The surface covered by this binder lay mostly on the β-strands of a Zn-ribbon domain-containing OB-fold protein. It offered an exposed strand edge, a patch of aromatic and aliphatic side chains bordered by charged ones, and several flanking loops.

Target sequence: MTTVTTGQAQQYAKPLPRATPDSEPYWQHLKEHRLHIQRCTGCGKFRMYPRPMCDQCYSFEHEWVPASGKGTIYSWGVVHQPVHPAWREEFPFAIVEVELEEGVRLRATMVDVPSEQLSIGMPVEIVYDDVTDEVTLPRFRRAL

Starting 64-residue minibinder: RYYLYIEFHAPDNDLEPLYEIGKHALWLLGLSPESFRNMSAEQFIEFLQNGGEFDDDDFYYFYQ

The binder's first strand paired with that edge, its Tyr5, Glu7 and His9 forming backbone hydrogen bonds with target His80, Val78 and Trp76, respectively. Its first helix laid Ile21, His24 and Leu28 against target Ile95. All structures were computer models, and all effects on binding were predicted from them rather than measured. Each design was built on the template, meaning the best design so far, and compared with it.

## Design 1: Tyr5→Arg and Pro17→Ala

Together, Tyr5→Arg in the strand and Pro17→Ala in the first helix were favored by the calculation. Arg5 kept the backbone hydrogen bond and packing with target His80, while Ala17 retained proline's contact with target Tyr74 but not Ser75. Alanine generally suits a helix better than proline, which may have mattered, but neither substitution was tested alone. This design became the template.

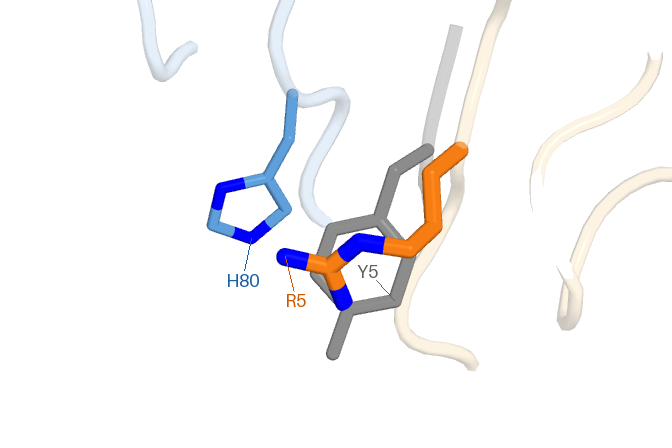
Tyr5→Arg beside target His80, with the old side chain gray, the new one orange and the target blue. Throughout, dashed lines are the polar contacts of just the one model drawn; the description keeps to bonds found in a majority of the models.

## Design 2: Glu20→Gln

The helix substitution Glu20→Gln was expected neither to help nor to hurt. Glutamate had formed a salt bridge with target Arg107, and glutamine lay against the same residue with a hydrogen bond instead. A neutral polar partner apparently served about as well as a charged one. The template kept Glu20.

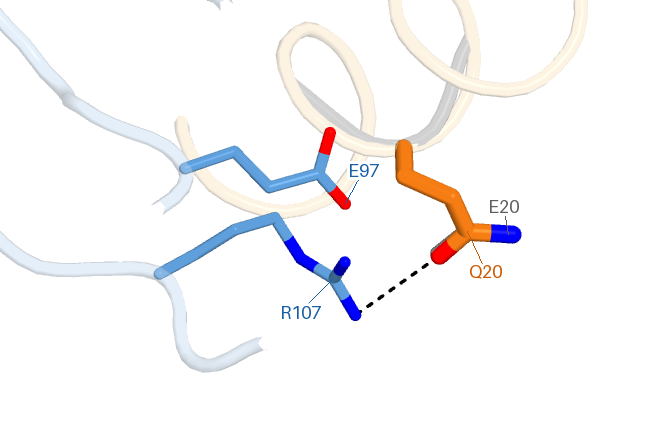
Glu20→Gln with target Glu97 and Arg107.

## Design 3: Leu4→Phe

Leu4→Phe, in the strand, performed about like the template in silico and was not kept. Leucine had rested on target Val79, whereas the larger ring met Gln81. Binder Glu7 also lost its packing against target His80, so the extra bulk rearranged contacts without evident benefit.

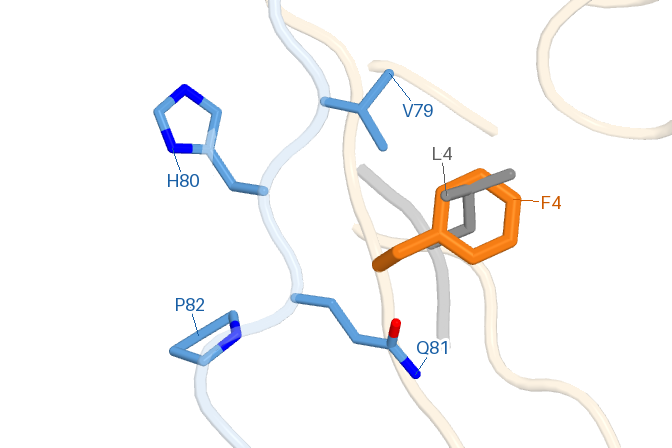
Leu4→Phe alongside target Val79, His80, Gln81 and Pro82.

## Design 4: His24→Val

The calculation was indifferent to His24→Val in the helix. Valine reached target Ile95 and Arg107 just as histidine had, suggesting that this packing did not require an imidazole ring. In the binder's strand, Leu4 and Glu7 stopped packing against target Val79 and His80, respectively. His24 stayed.

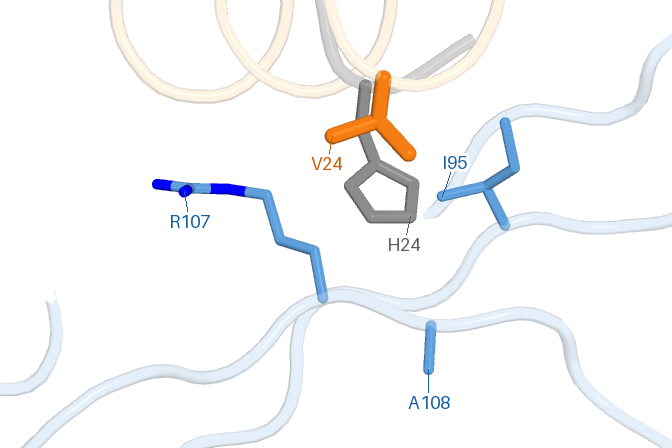
His24→Val near target Ile95, Arg107 and Ala108.

## Design 5: Ala10→Leu

Ala10→Leu, in the loop after the strand, left the prediction essentially unchanged. Both side chains only grazed target Ser75, so the added hydrocarbon found little to cover. Elsewhere, binder Phe54 gained contact with target Val83 and binder Leu4 lost target Val79. The substitution was dropped.

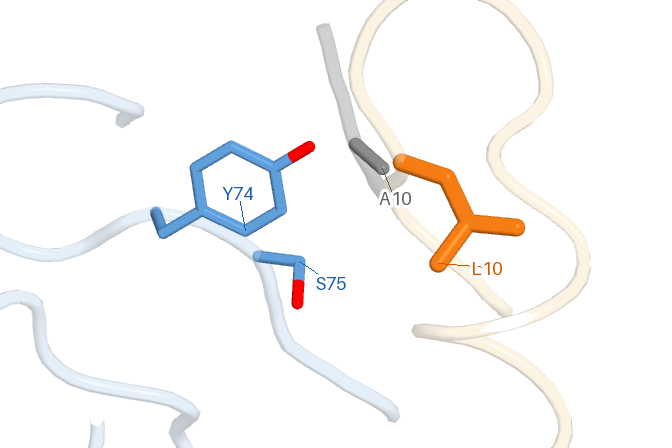
Ala10→Leu with target Tyr74 and Ser75.

## Design 6: Tyr3→Glu and Ile21→Met

Combining Tyr3→Glu with Ile21→Met was neither favored nor disfavored. Strand position 3 only skimmed the target with either residue. In the helix, methionine preserved isoleucine's contacts with target Trp76 and Ile95 and exchanged Ser75 for Gly77, consistent with a site that accepts different nonpolar shapes. The binder's Glu20 salt bridge and the packing of its Leu4 and Ala17 disappeared. Neither substitution was retained.

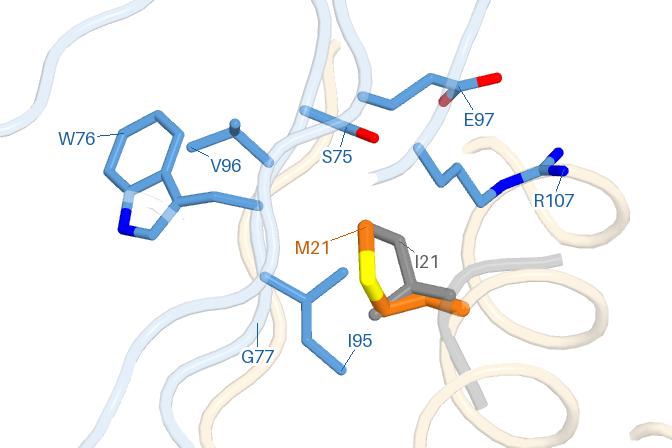
Ile21→Met among target residues including Ser75, Trp76, Gly77 and Ile95.

## Design 7: Tyr63→Asp

Near the binder's C-terminus, Tyr63→Asp was computed to be neutral. Neither residue held a steady contact with the target, which probably explains why trading a ring for a charge mattered so little. Binder Leu4 again lost its packing on target Val79, and the template stood.

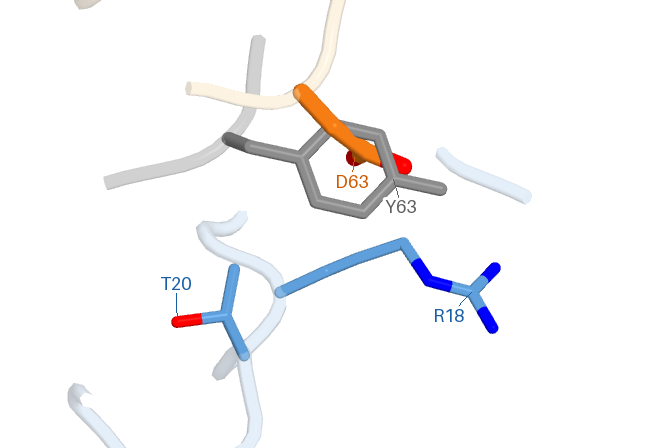
Tyr63→Asp with target Arg18 and Thr20.

## Design 8: Tyr2→Gln and Glu7→Leu

The strand substitutions Tyr2→Gln and Glu7→Leu roughly matched the template in silico and were set aside. Gln2 stayed against target Val83 and added a hydrogen bond to Gln81. Leu7 gave up glutamate's hydrogen bond to target His80 but still lay against it, and the backbone bond to target Val78 survived. Because strands pair through main-chain atoms, they can often tolerate quite different side chains.

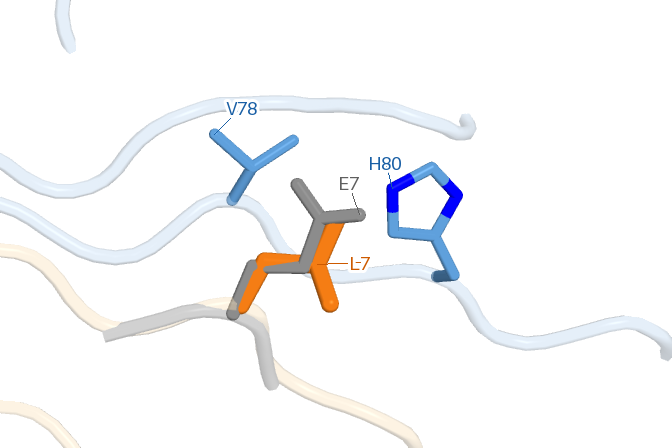
Glu7→Leu beside target Val78 and His80.

## Design 9: Leu28→Met and Tyr63→Glu

Little change was expected from Leu28→Met with Tyr63→Glu. In the helix, methionine kept leucine's contact with target Ile95 and also reached Phe93. In the tail, previously unengaged position 63 met target Thr20, and binder Gln64 gained a backbone hydrogen bond to target Ser23. These added contacts did not improve the prediction, and the template was unchanged.

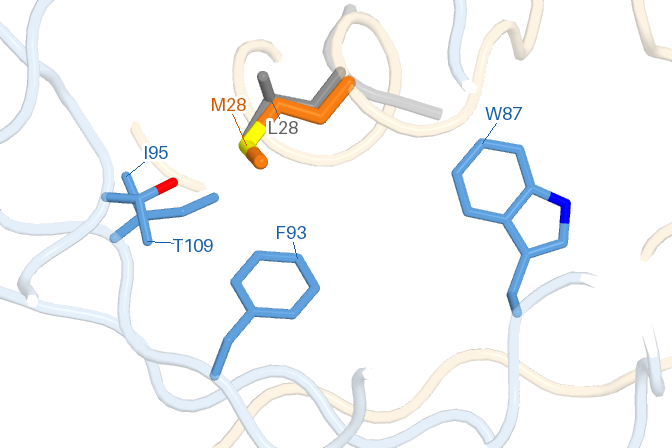
Leu28→Met with target Trp87, Phe93, Ile95 and Thr109.

## Design 10: Ile21→Arg

The calculation strongly disfavored Ile21→Arg, and it was discarded. Arginine hydrogen-bonded to target Ser75, formed a salt bridge with Glu97 and lay along Ser75, Trp76 and Gly77, but lost isoleucine's contact with target Ile95. Binder Leu4 and Ala17 also lost their packing, although that had happened without penalty in the Met21 design. Since isoleucine and methionine both reached Ile95, the likely cost was placing a charge in a largely nonpolar site, where new polar bonds could not repay the loss of surrounding water.

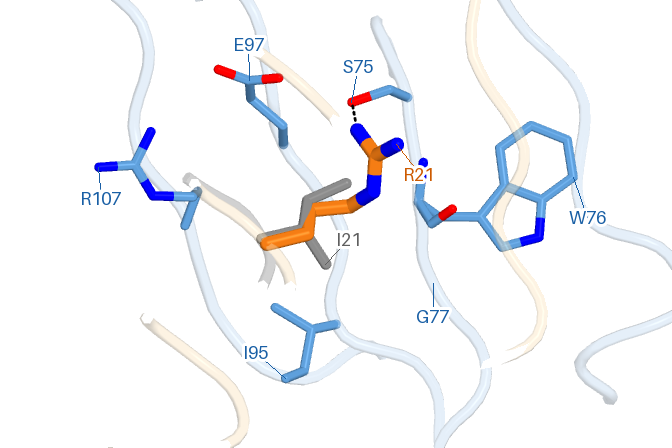
Ile21→Arg among target Ser75, Trp76, Gly77, Ile95, Glu97 and Arg107.

## Design 11: Arg1→Ser

With Arg1→Ser at its N-terminus, the binder outperformed the template in silico. Neither residue engaged the target steadily, and the only contact change was binder Leu4 losing its packing on target Val79, so the contacts did not explain the gain. This design became the template, carrying Ser1 along with Arg5 and Ala17.

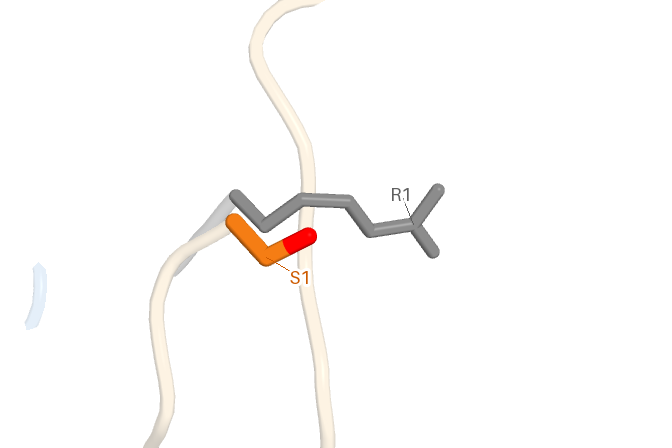
Arg1→Ser, with no target residue near enough to be drawn.

## Design 12: Phe47→Tyr

Phe47→Tyr made no appreciable difference to the prediction. This position in the second helix had no lasting contact with the target before or after, leaving the added hydroxyl without a partner across the interface. Phe47 remained.

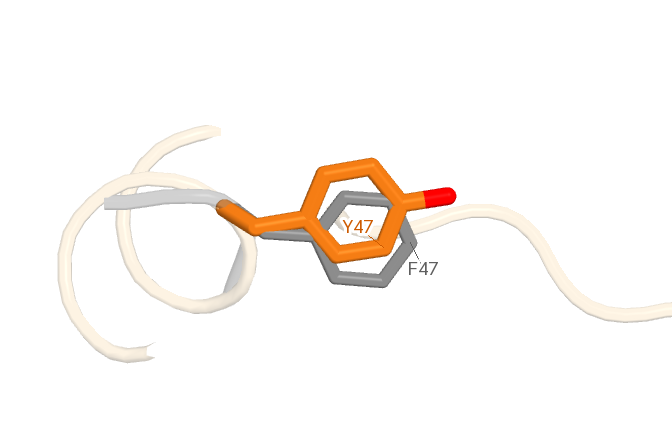
Phe47→Tyr, with no target residue within drawing range.

## Design 13: Gln43→Glu and Asp56→Glu

Gln43→Glu in the second helix and Asp56→Glu in a loop came out about level with the template in the calculation. One added a negative charge and the other lengthened an acidic side chain, but neither position engaged the target steadily in either form. Both were left behind.

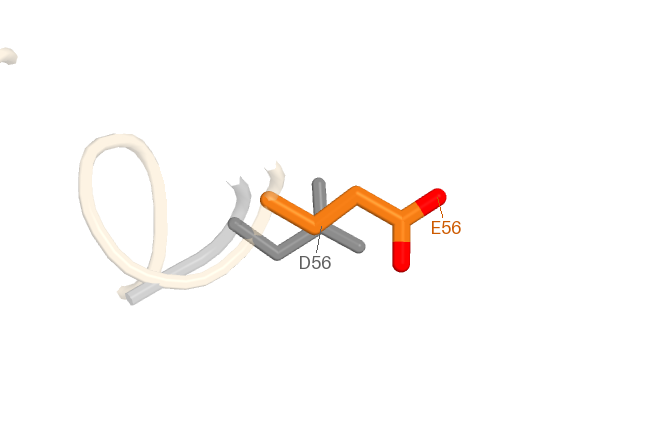
Asp56→Glu, with no target residue close enough to show.

## Design 14: His9→Met

Back in the strand, His9→Met was expected to have little effect. Methionine reproduced both the backbone hydrogen bond and the packing that histidine had made with target Trp76. As at binder position 7, the pairing seemed to matter more than side-chain identity. The template kept His9.

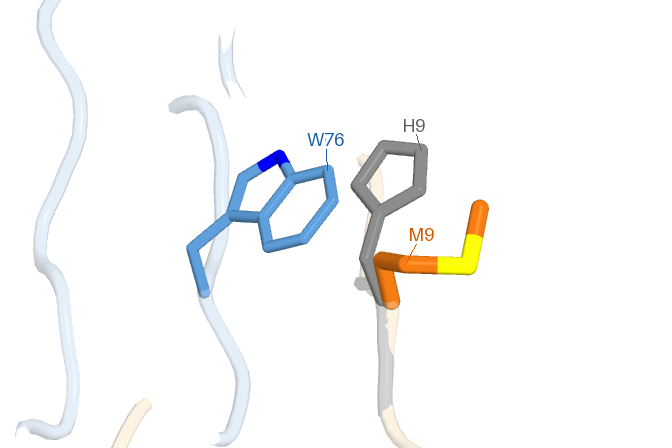
His9→Met beside target Trp76.

## Design 15: Leu4→Ile and Phe59→Leu

The calculation showed no clear preference for Leu4→Ile with Phe59→Leu. In the strand, isoleucine settled against target Gln81, where leucine had only brushed the surface, while loop position 59 lost its contact with target Val83. Binder Tyr3 picked up Val83, and binder Leu29 met target Phe91 and Phe93, so gains may have offset the loss. The pair was not adopted.

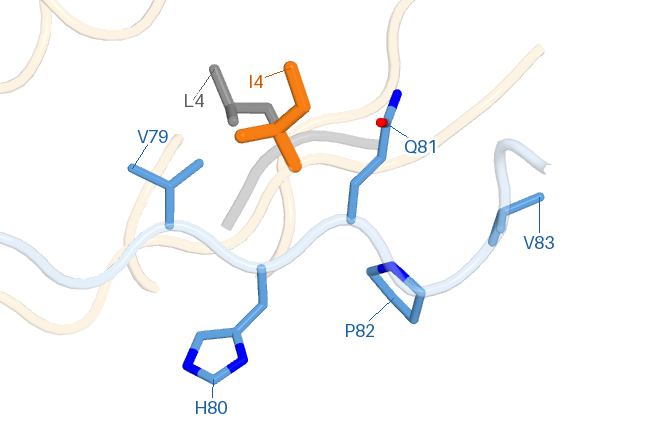
Leu4→Ile along the target segment from Val79 to Val83.

## Design 16: Asp14→Lys and Leu31→Glu

The design with loop substitutions Asp14→Lys and Leu31→Glu underperformed in silico and was rejected. Aspartate had hydrogen-bonded to and rested against target Tyr74, which lysine scarcely reached. Leucine had covered target Val83, whereas charged glutamate, a poor partner for valine, made no steady contact. Either loss, or both, could have been responsible.

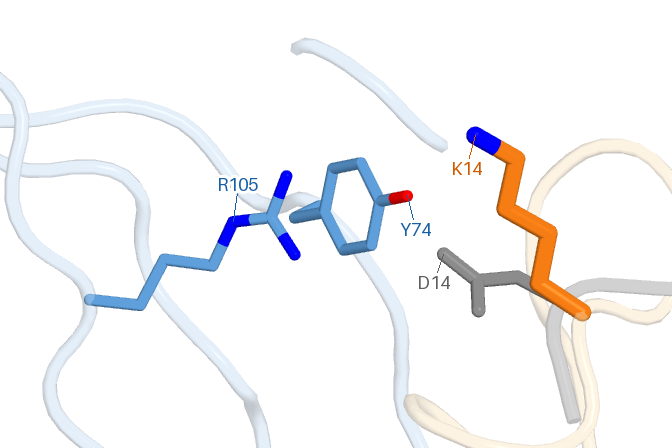
Asp14→Lys with target Tyr74 and Arg105.

## The final template

Design 11 was the best overall. With Arg1→Ser, Tyr5→Arg and Pro17→Ala, it was strongly favored over the starting binder by the calculation.

Final sequence: SYYLRIEFHAPDNDLEALYEIGKHALWLLGLSPESFRNMSAEQFIEFLQNGGEFDDDDFYYFYQ

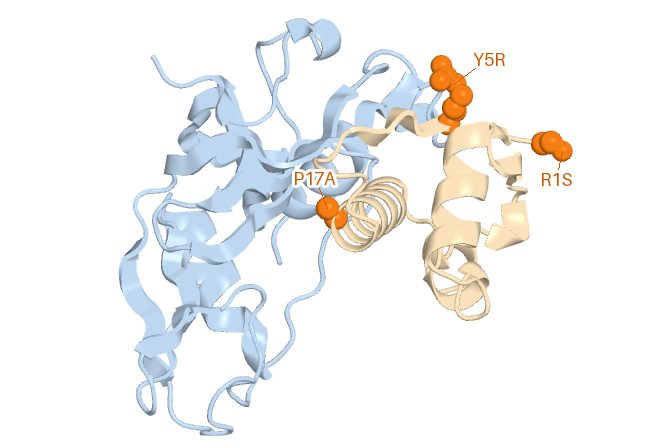
The final complex, with the target pale blue, the binder pale orange and side chains that differ from the start as orange spheres.

## What the target wanted from a binder

The predictions favored a binder whose strand paired through positions 5, 7 and 9 with target His80, Val78 and Trp76, with binder Ile6 covering target Gly77 and Val79. The pairing positions accepted varied side chains long enough to lie against the target.

On the helix, the predictions favored a nonpolar residue at position 21, against target Trp76 and Ile95. Around it, they accepted glutamate or glutamine at 20 for target Arg107, and histidine or valine at 24 and leucine or methionine at 28 for target Ile95. Binder Ala17 and Arg5 were favored as a pair, and Ser1 for reasons the contacts did not reveal.

At the margins, the preferred model placed binder Pro11 and a hydrogen-bonding Asp14 at target Tyr74, and binder Tyr2, Leu31 and Phe59 around target Val83. Extra bulk or contacts alone brought no predicted advantage. The changes to avoid were Lys14 combined with Glu31 and, above all, arginine at position 21, even though it formed a new salt bridge.